Side chain by side chain: a minibinder for a YdhG-like protein

The target is a bacterial YdhG-like domain-containing protein. The site spans several strands, their neighboring loops and a short stretch of helix, and a helical, 92-residue minibinder lies across it. Every structure and binding outcome here is computed rather than measured.

Target sequence: MPALDPRIDTYIANSAAFAQPILLHLRAVVHQACPDVAETIKWSKPFFLYQGMLCHMAAFKAHCIFGFWKGEELLAPADNKAGEAMGHFGRLTAVADLPAVDVLESYIWQAMALNAQK

Starting binder: GSRKLNKKETKEARKILVYAQDLVLEEAKKGISIKETRKKAKKILRKNGVQMTDKEIYNFVFIAYIAGLDPGYTEKEYAKWINDMVLDLANR

Predicted complex (target, then binder):
Amino acid sequence: MPALDPRIDTYIANSAAFAQPILLHLRAVVHQACPDVAETIKWSKPFFLYQGMLCHMAAFKAHCIFGFWKGEELLAPADNKAGEAMGHFGRLTAVADLPAVDVLESYIWQAMALNAQK
Amino acid sequence: GSRKLNKKETKEARKILVYAQDLVLEEAKKGISIKETRKKAKKILRKNGVQMTDKEIYNFVFIAYIAGLDPGYTEKEYAKWINDMVLDLANR
Repeated sequence: MPALDPRIDTYIANSAAFAQPILLHLRAVVHQACPDVAETIKWSKPFFLYQGMLCHMAAFKAHCIFGFWKGEELLAPADNKAGEAMGHFGRLTAVADLPAVDVLESYIWQAMALNAQK
Repeated sequence: GSRKLNKKETKEARKILVYAQDLVLEEAKKGISIKETRKKAKKILRKNGVQMTDKEIYNFVFIAYIAGLDPGYTEKEYAKWINDMVLDLANR
């Protein structure tokens, strides 16, 4: 059974209509990749915990964000032109702006491993 | 080691965080890289004694840089975010 924080349910319900499917998708992918993940609110935003801070998401009026707590330590795929200027995923206005689920899971697993190694 | 901030220290931390956020927003609008912006924000925060870890600074700058350029970003959301960060710092 996933560990859900009702404050995040409220956060999603209060976000703009475009953002709700994005946040629901992100939340689902995080729990799929990390079944033991815990949820909290930090800095008024949804955060995910796995042996420490794992990742976080937020919605604003015109876009959403998704980022990793240890983002500087993650290895981008070879075809990721990202960079340092845009974080990993940029401004999200639709689910299609995110990489495929398996790519997201790969990042989540890498972040989980970073937390577990300490 | 952590310690609680007193009332005066909390008020000063708020001013410094507001200043750092404004710098990040300004640099993002100018198209300065997030990496360069992070270095400047970190220097300001460290110089002024704000007790944030490198991971906290990274995520503060990430949120401010990418999210804060939302045309609908409101003064209320800005103040709430900074206040929550200040409370986090004050109660360590």

Each variant makes replacements in the current lead, the best binder so far, which is initially the starting design.

Problem: Binder loop residue D70 hydrogen-bonds to target H63 and the backbone of K61 and A62, while binder Y73 touches target F60. True or false: D70->A/Y73->F and the current lead bind about equally?

Solution: False; predicted binding is worse. F73 keeps the F60 contact, but A70 merely touches H63. The lost hydrogen bonds are the likelier cost.

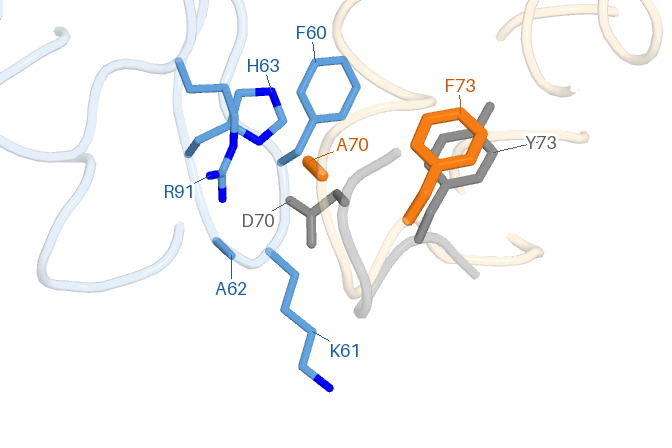
D70->A/Y73->F near target F60, K61, A62 and H63, with old side chains gray, new ones orange and target residues blue. Only one of the repeated predictions is pictured each time, with dashes for its possible hydrogen bonds; the text counts only contacts that most of the models share.

Problem: Binder I34, on helix 2, touches target E84 and A85. Binder F62, on helix 3, rests against target H56, I65, F66 and G67. Would I34->K/F62->R tighten or loosen the grip?

Solution: Loosen it greatly, the prediction says, leaving no reliable pose. Both replacements put charge where nonpolar side chains sat, and burying charge is probably costly.

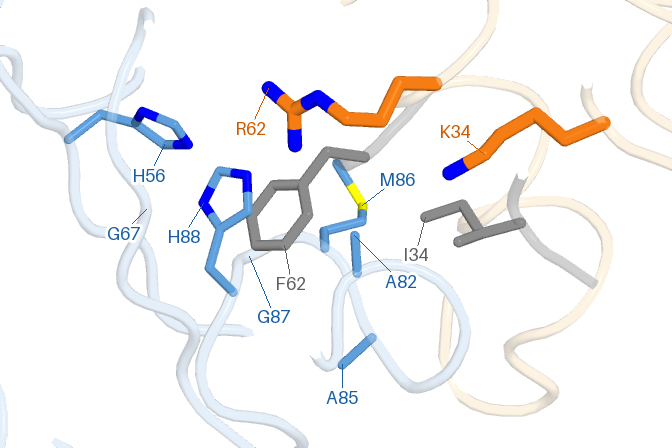
I34->K/F62->R near target H56, G67, A85 and M86.

Problem: Binder Y58, on helix 3, lies against target G71 and E72, and binder E77, on helix 4, grazes target F60. If the current lead acquires Y58->A/E77->Y, which way does binding move?

Solution: Far downward in the model, with no dependable placement. Alanine cannot cover the surface a ring does, though Y77 may share the blame.

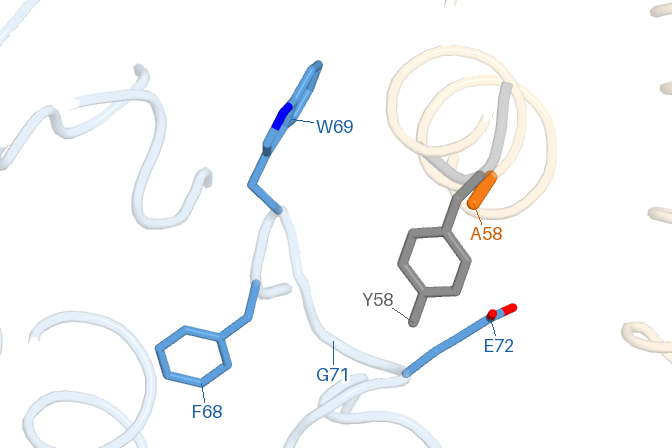
Y58->A near target W69, G71 and E72.

Problem: On binder helix 3, N59 touches target W43 and W69 and hydrogen-bonds to H56 and the W69 backbone. Binder Y65 brushes target A85. True or false: N59->F/Y65->L leaves binding about equal?

Solution: False; the variant is predicted to bind worse. F59 meets target W43, F47, H56 and W69, L65 finds no steady partner, and binder F62 and I63 lose some packing. A ring apparently cannot make up for asparagine's hydrogen bonds.

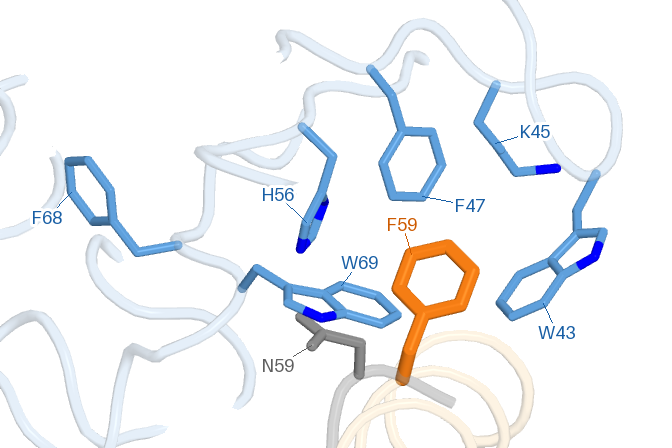
N59->F among target W43, F47, H56 and W69.

Problem: Binder I34 sits against target E84 and A85, and binder D70 holds the target's K61 to H63 loop. Would I34->N/D70->Y tighten or loosen the grip?

Solution: Loosen it sharply, by prediction. No trustworthy complex emerges, but asparagine is less hydrophobic than isoleucine, and tyrosine probably cannot reproduce aspartate's compact hydrogen bonding.

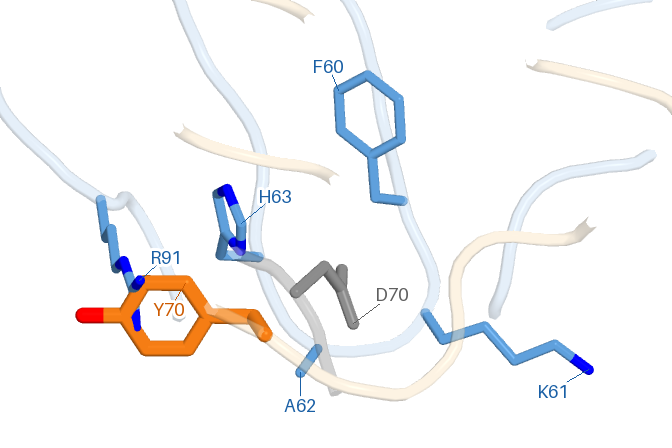
D70->Y, laid onto the current lead's pose, near target K61, A62 and H63.

Problem: On binder helix 4, K80 touches target S44 and M85 touches target W43. Supposing the current lead takes on K80->E/M85->V, where does binding go?

Solution: Steeply downward, the model suggests. With no credible pose, contacts cannot explain why. Reversing the charge at position 80, near the binder's acidic D84, is one possibility.

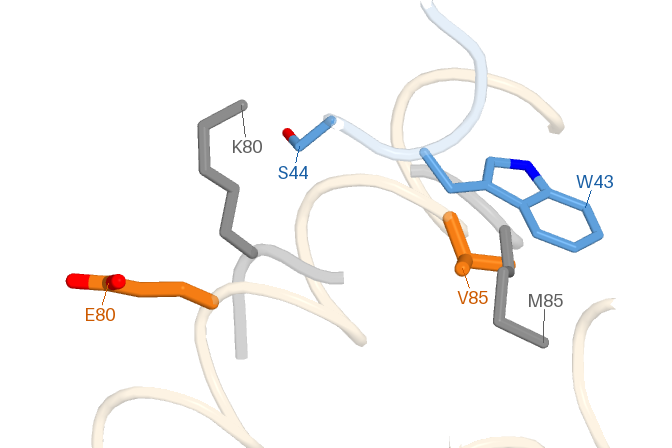
K80->E/M85->V beside target W43 and S44.

Problem: I34->L/D70->Y changes the binder's contact with target E84 and A85 and its hydrogen-bonding link to the K61 to H63 loop. True or false: binding stays about the same?

Solution: False; computed binding is far worse, and the placement is uncertain. The outcome matches whether position 34 becomes polar or stays hydrophobic, which casts suspicion on Y70 without isolating it.

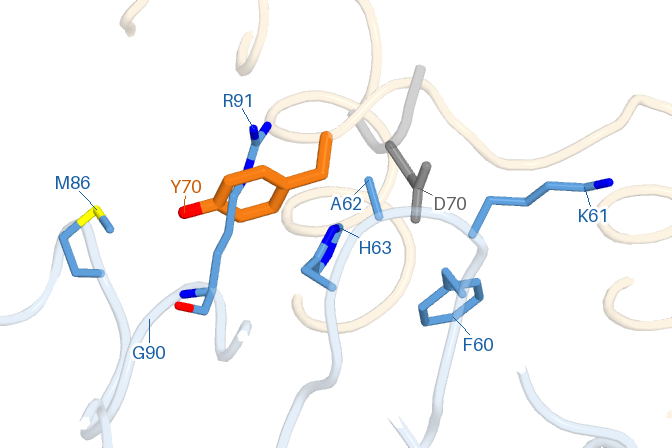
D70->Y, overlaid on the current lead's pose, near target F60, H63 and R91.

Problem: Binder Y58 covers target G71 and E72, while binder loop residue G72 only skims target K61. Would Y58->W/G72->L tighten or loosen the grip?

Solution: Neither, by prediction, so the current lead stays. W58 covers the same residues and L72 reaches target A62. Another aromatic ring seems able to do tyrosine's job.

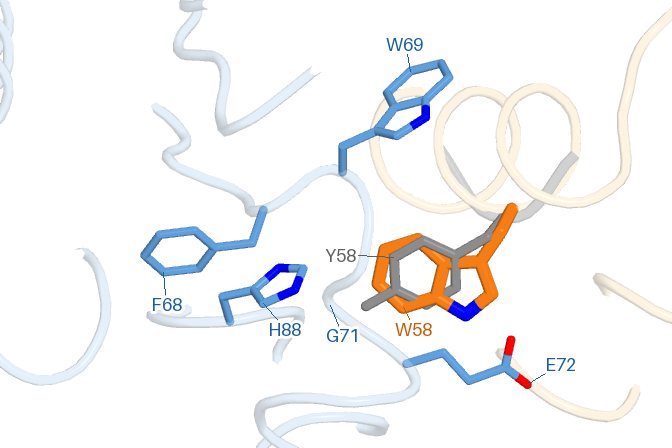
Y58->W near target W69, G71 and E72.

Problem: Binder I34 contacts target E84 and A85, and binder A67, on helix 3, tucks against target F60. With I34->K/A67->I, which direction would binding move?

Solution: Far downward in the prediction, which finds no convincing pose. Lysine may suit a nonpolar contact poorly, isoleucine may crowd F60, or both.

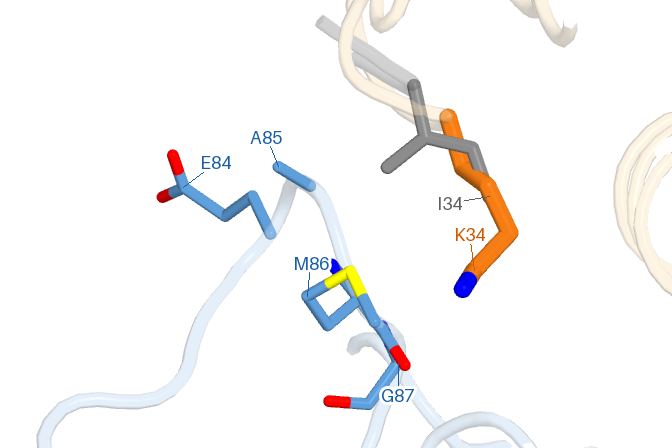
I34->K, laid onto the current lead's pose, near target E84, A85 and M86.

Problem: Binder F62 lies on target strand residues H56, I65, F66 and G67, and binder M85 meets target W43. True or false: F62->Y/M85->V binds about as well as the current lead?

Solution: False; it is expected to bind far worse and has no reliable placement. Tyrosine's hydroxyl may lack room or a partner against the strands, although its effect is not isolated.

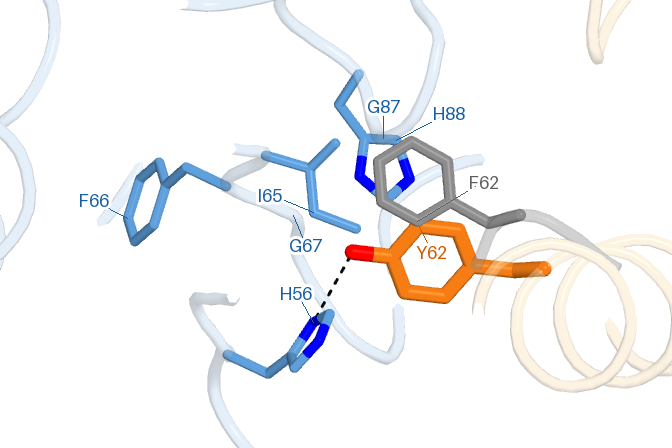
F62->Y against target H56, I65, F66 and G67.

Problem: On binder helix 4, D84 touches target W43 and hydrogen-bonds to S44, while binder D88 forms a salt bridge with target K42. Would D84->S/D88->K tighten or loosen the grip?

Solution: Loosen it greatly in the model, with the pose left unresolved. A plausible cause is K88, which would turn attraction to K42 into repulsion.

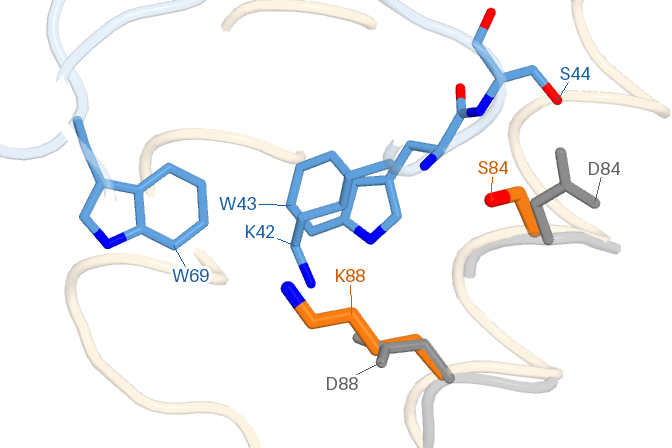
D84->S/D88->K, overlaid on the current lead's pose, beside target K42, W43 and S44.

Problem: On binder helix 2, I34 touches target E84 and A85, and R38 pairs with the charge of target E72. If the current lead gains I34->E/R38->Y, where does binding head?

Solution: Sharply downward, as computed, without a dependable complex. Tyrosine cannot keep the salt bridge, and E34 may repel target E84.

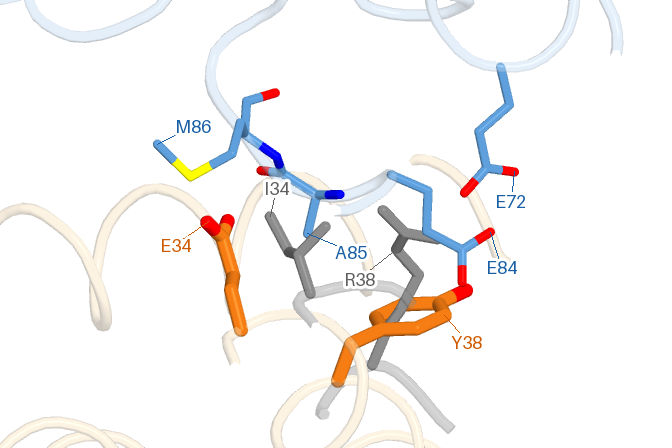
I34->E/R38->Y near target E72, E84 and A85.

Problem: Binder K55, on helix 3, runs along target W69 and K70 and forms a salt bridge with E73. Binder loop residue T74 grazes target K61. True or false: K55->F/T74->E leaves binding about equal?

Solution: False; predicted binding is far worse. E74 gains a salt bridge with K61, but the pose shifts: F55 meets target M53 and W69, and binder Y58 leaves target G71 and E72. Losing the polar link to E73 may let the helix slip.

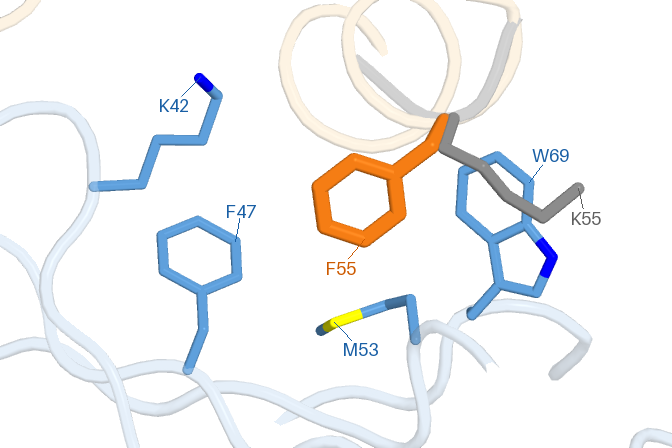
K55->F near target M53 and W69, with the old binder laid onto the new pose.

Problem: Binder K55 pairs with target E73, and binder D84 touches target W43 and hydrogen-bonds to S44. Would K55->H/D84->A tighten or loosen the grip?

Solution: Tighten it greatly, by prediction, and this variant becomes the current lead. H55 stays against target W69 and K70 and hydrogen-bonds to E73. A84 gives up S44 but keeps W43, which binder D88 now touches too. Histidine preserves a polar link, while alanine favors a helix and removes charge beside a tryptophan. Either or both could explain the gain.

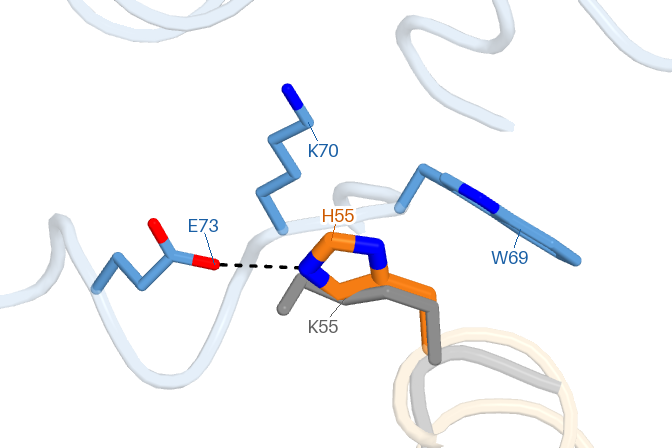
K55->H beside target W69, K70 and E73.

Problem: Binder I66, on helix 3, touches target H63 and I65 and hydrogen-bonds to H63 through its backbone. Binder M85 meets target W43. If the current lead acquires I66->G/M85->V, which way does binding move?

Solution: Upward in the model, and both replacements carry forward. G66 keeps the backbone bond and V85 keeps W43. Binder I63 trades target I65 for F47, and binder E77 gains a salt bridge with target K61, though binder E56 loses one with target K42. Smaller side chains may let the helices settle better. Valine is tolerated here, which suggests that its earlier partners, K80->E and F62->Y, caused those declines.

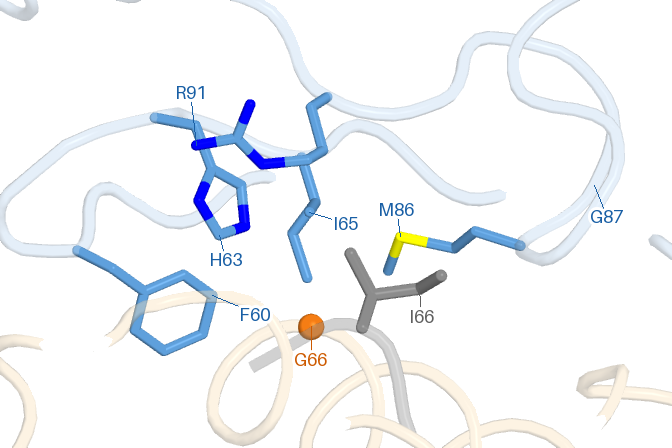
I66->G near target F60, H63 and I65.

Problem: On binder helix 3, Y65 now touches target A85 and M86, and L69 touches target M86 and R91. True or false: Y65->F/L69->T and the current lead bind about equally?

Solution: True, as predicted here, and the current lead stays. F65 has no steady target contact, while T69 makes a backbone hydrogen bond with R91. The original packing seems dispensable, or the new bond offsets its loss.

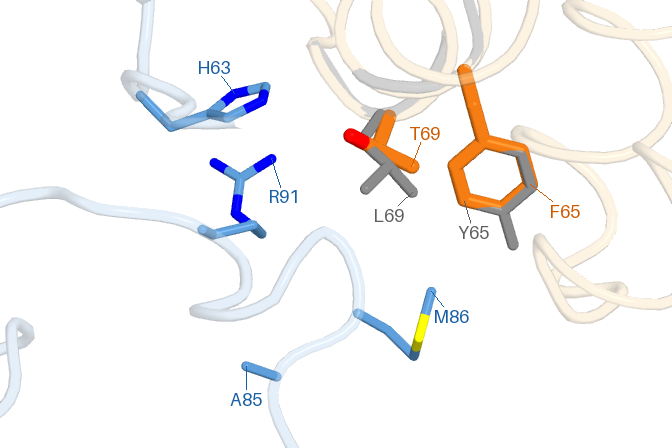
Y65->F/L69->T near target A85, M86 and R91.

Problem: Binder H55 touches target W69 and K70 and hydrogen-bonds to E73. Binder D88 pairs with target K42 and hydrogen-bonds to W43. Would H55->E/D88->F tighten or loosen the grip?

Solution: Loosen it, the model says. E55 rests on target M53 and W69, and F88 touches K42 and W43 without the polar bonds. Those lost bonds, along with repulsion between E55 and target E73, are likely contributors.

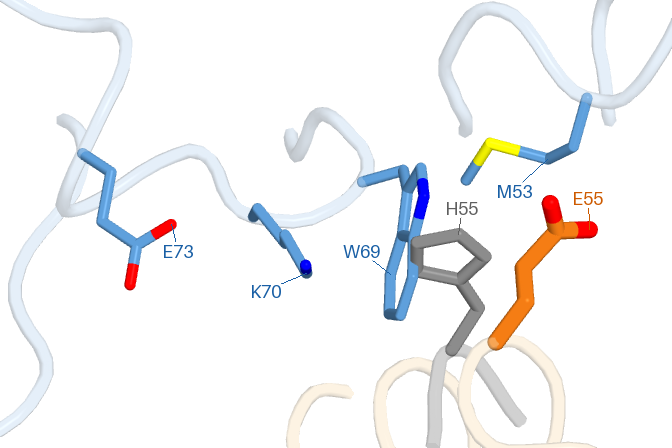
H55->E near target M53, W69, K70 and E73.

The best design overall carries K55->H/I66->G/D84->A/M85->V. It is predicted to bind far better than the start, with a confidently modelled interface.

Final binder: GSRKLNKKETKEARKILVYAQDLVLEEAKKGISIKETRKKAKKILRKNGVQMTDHEIYNFVFIAYGAGLDPGYTEKEYAKWINAVVLDLANR

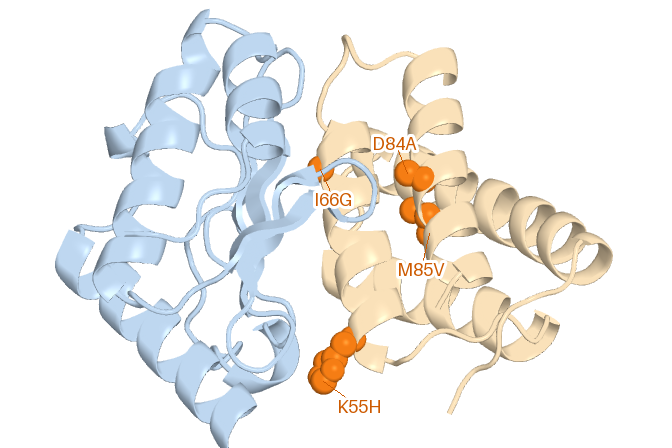
The whole final complex, with the target pale blue, the binder pale orange and side chains that differ from the start as orange spheres.

For this target, the predictions favor a packed center secured by polar links. Binder F62 lies on the target's strands, while binder F60, I63, W81, A84 and V85 gather around target W43. The favored designs keep isoleucine at binder position 34, an aromatic ring at 58 and phenylalanine at 62, and the best has small residues at 66, 67 and 84.

Among polar links, the predictions favor binder N59 with target H56 and W69, binder D70 with the target's K61 to H63 loop, and a hydrogen-bond donor such as histidine at binder position 55 facing target E73. They also favor keeping binder R38 opposite target E72 and binder D88 opposite target K42.

They disfavor trading those links for large hydrophobic rings, putting charge at binder positions 34 or 62, and setting like charges face to face. Since the replacements all come in pairs, each single-position preference remains an inference.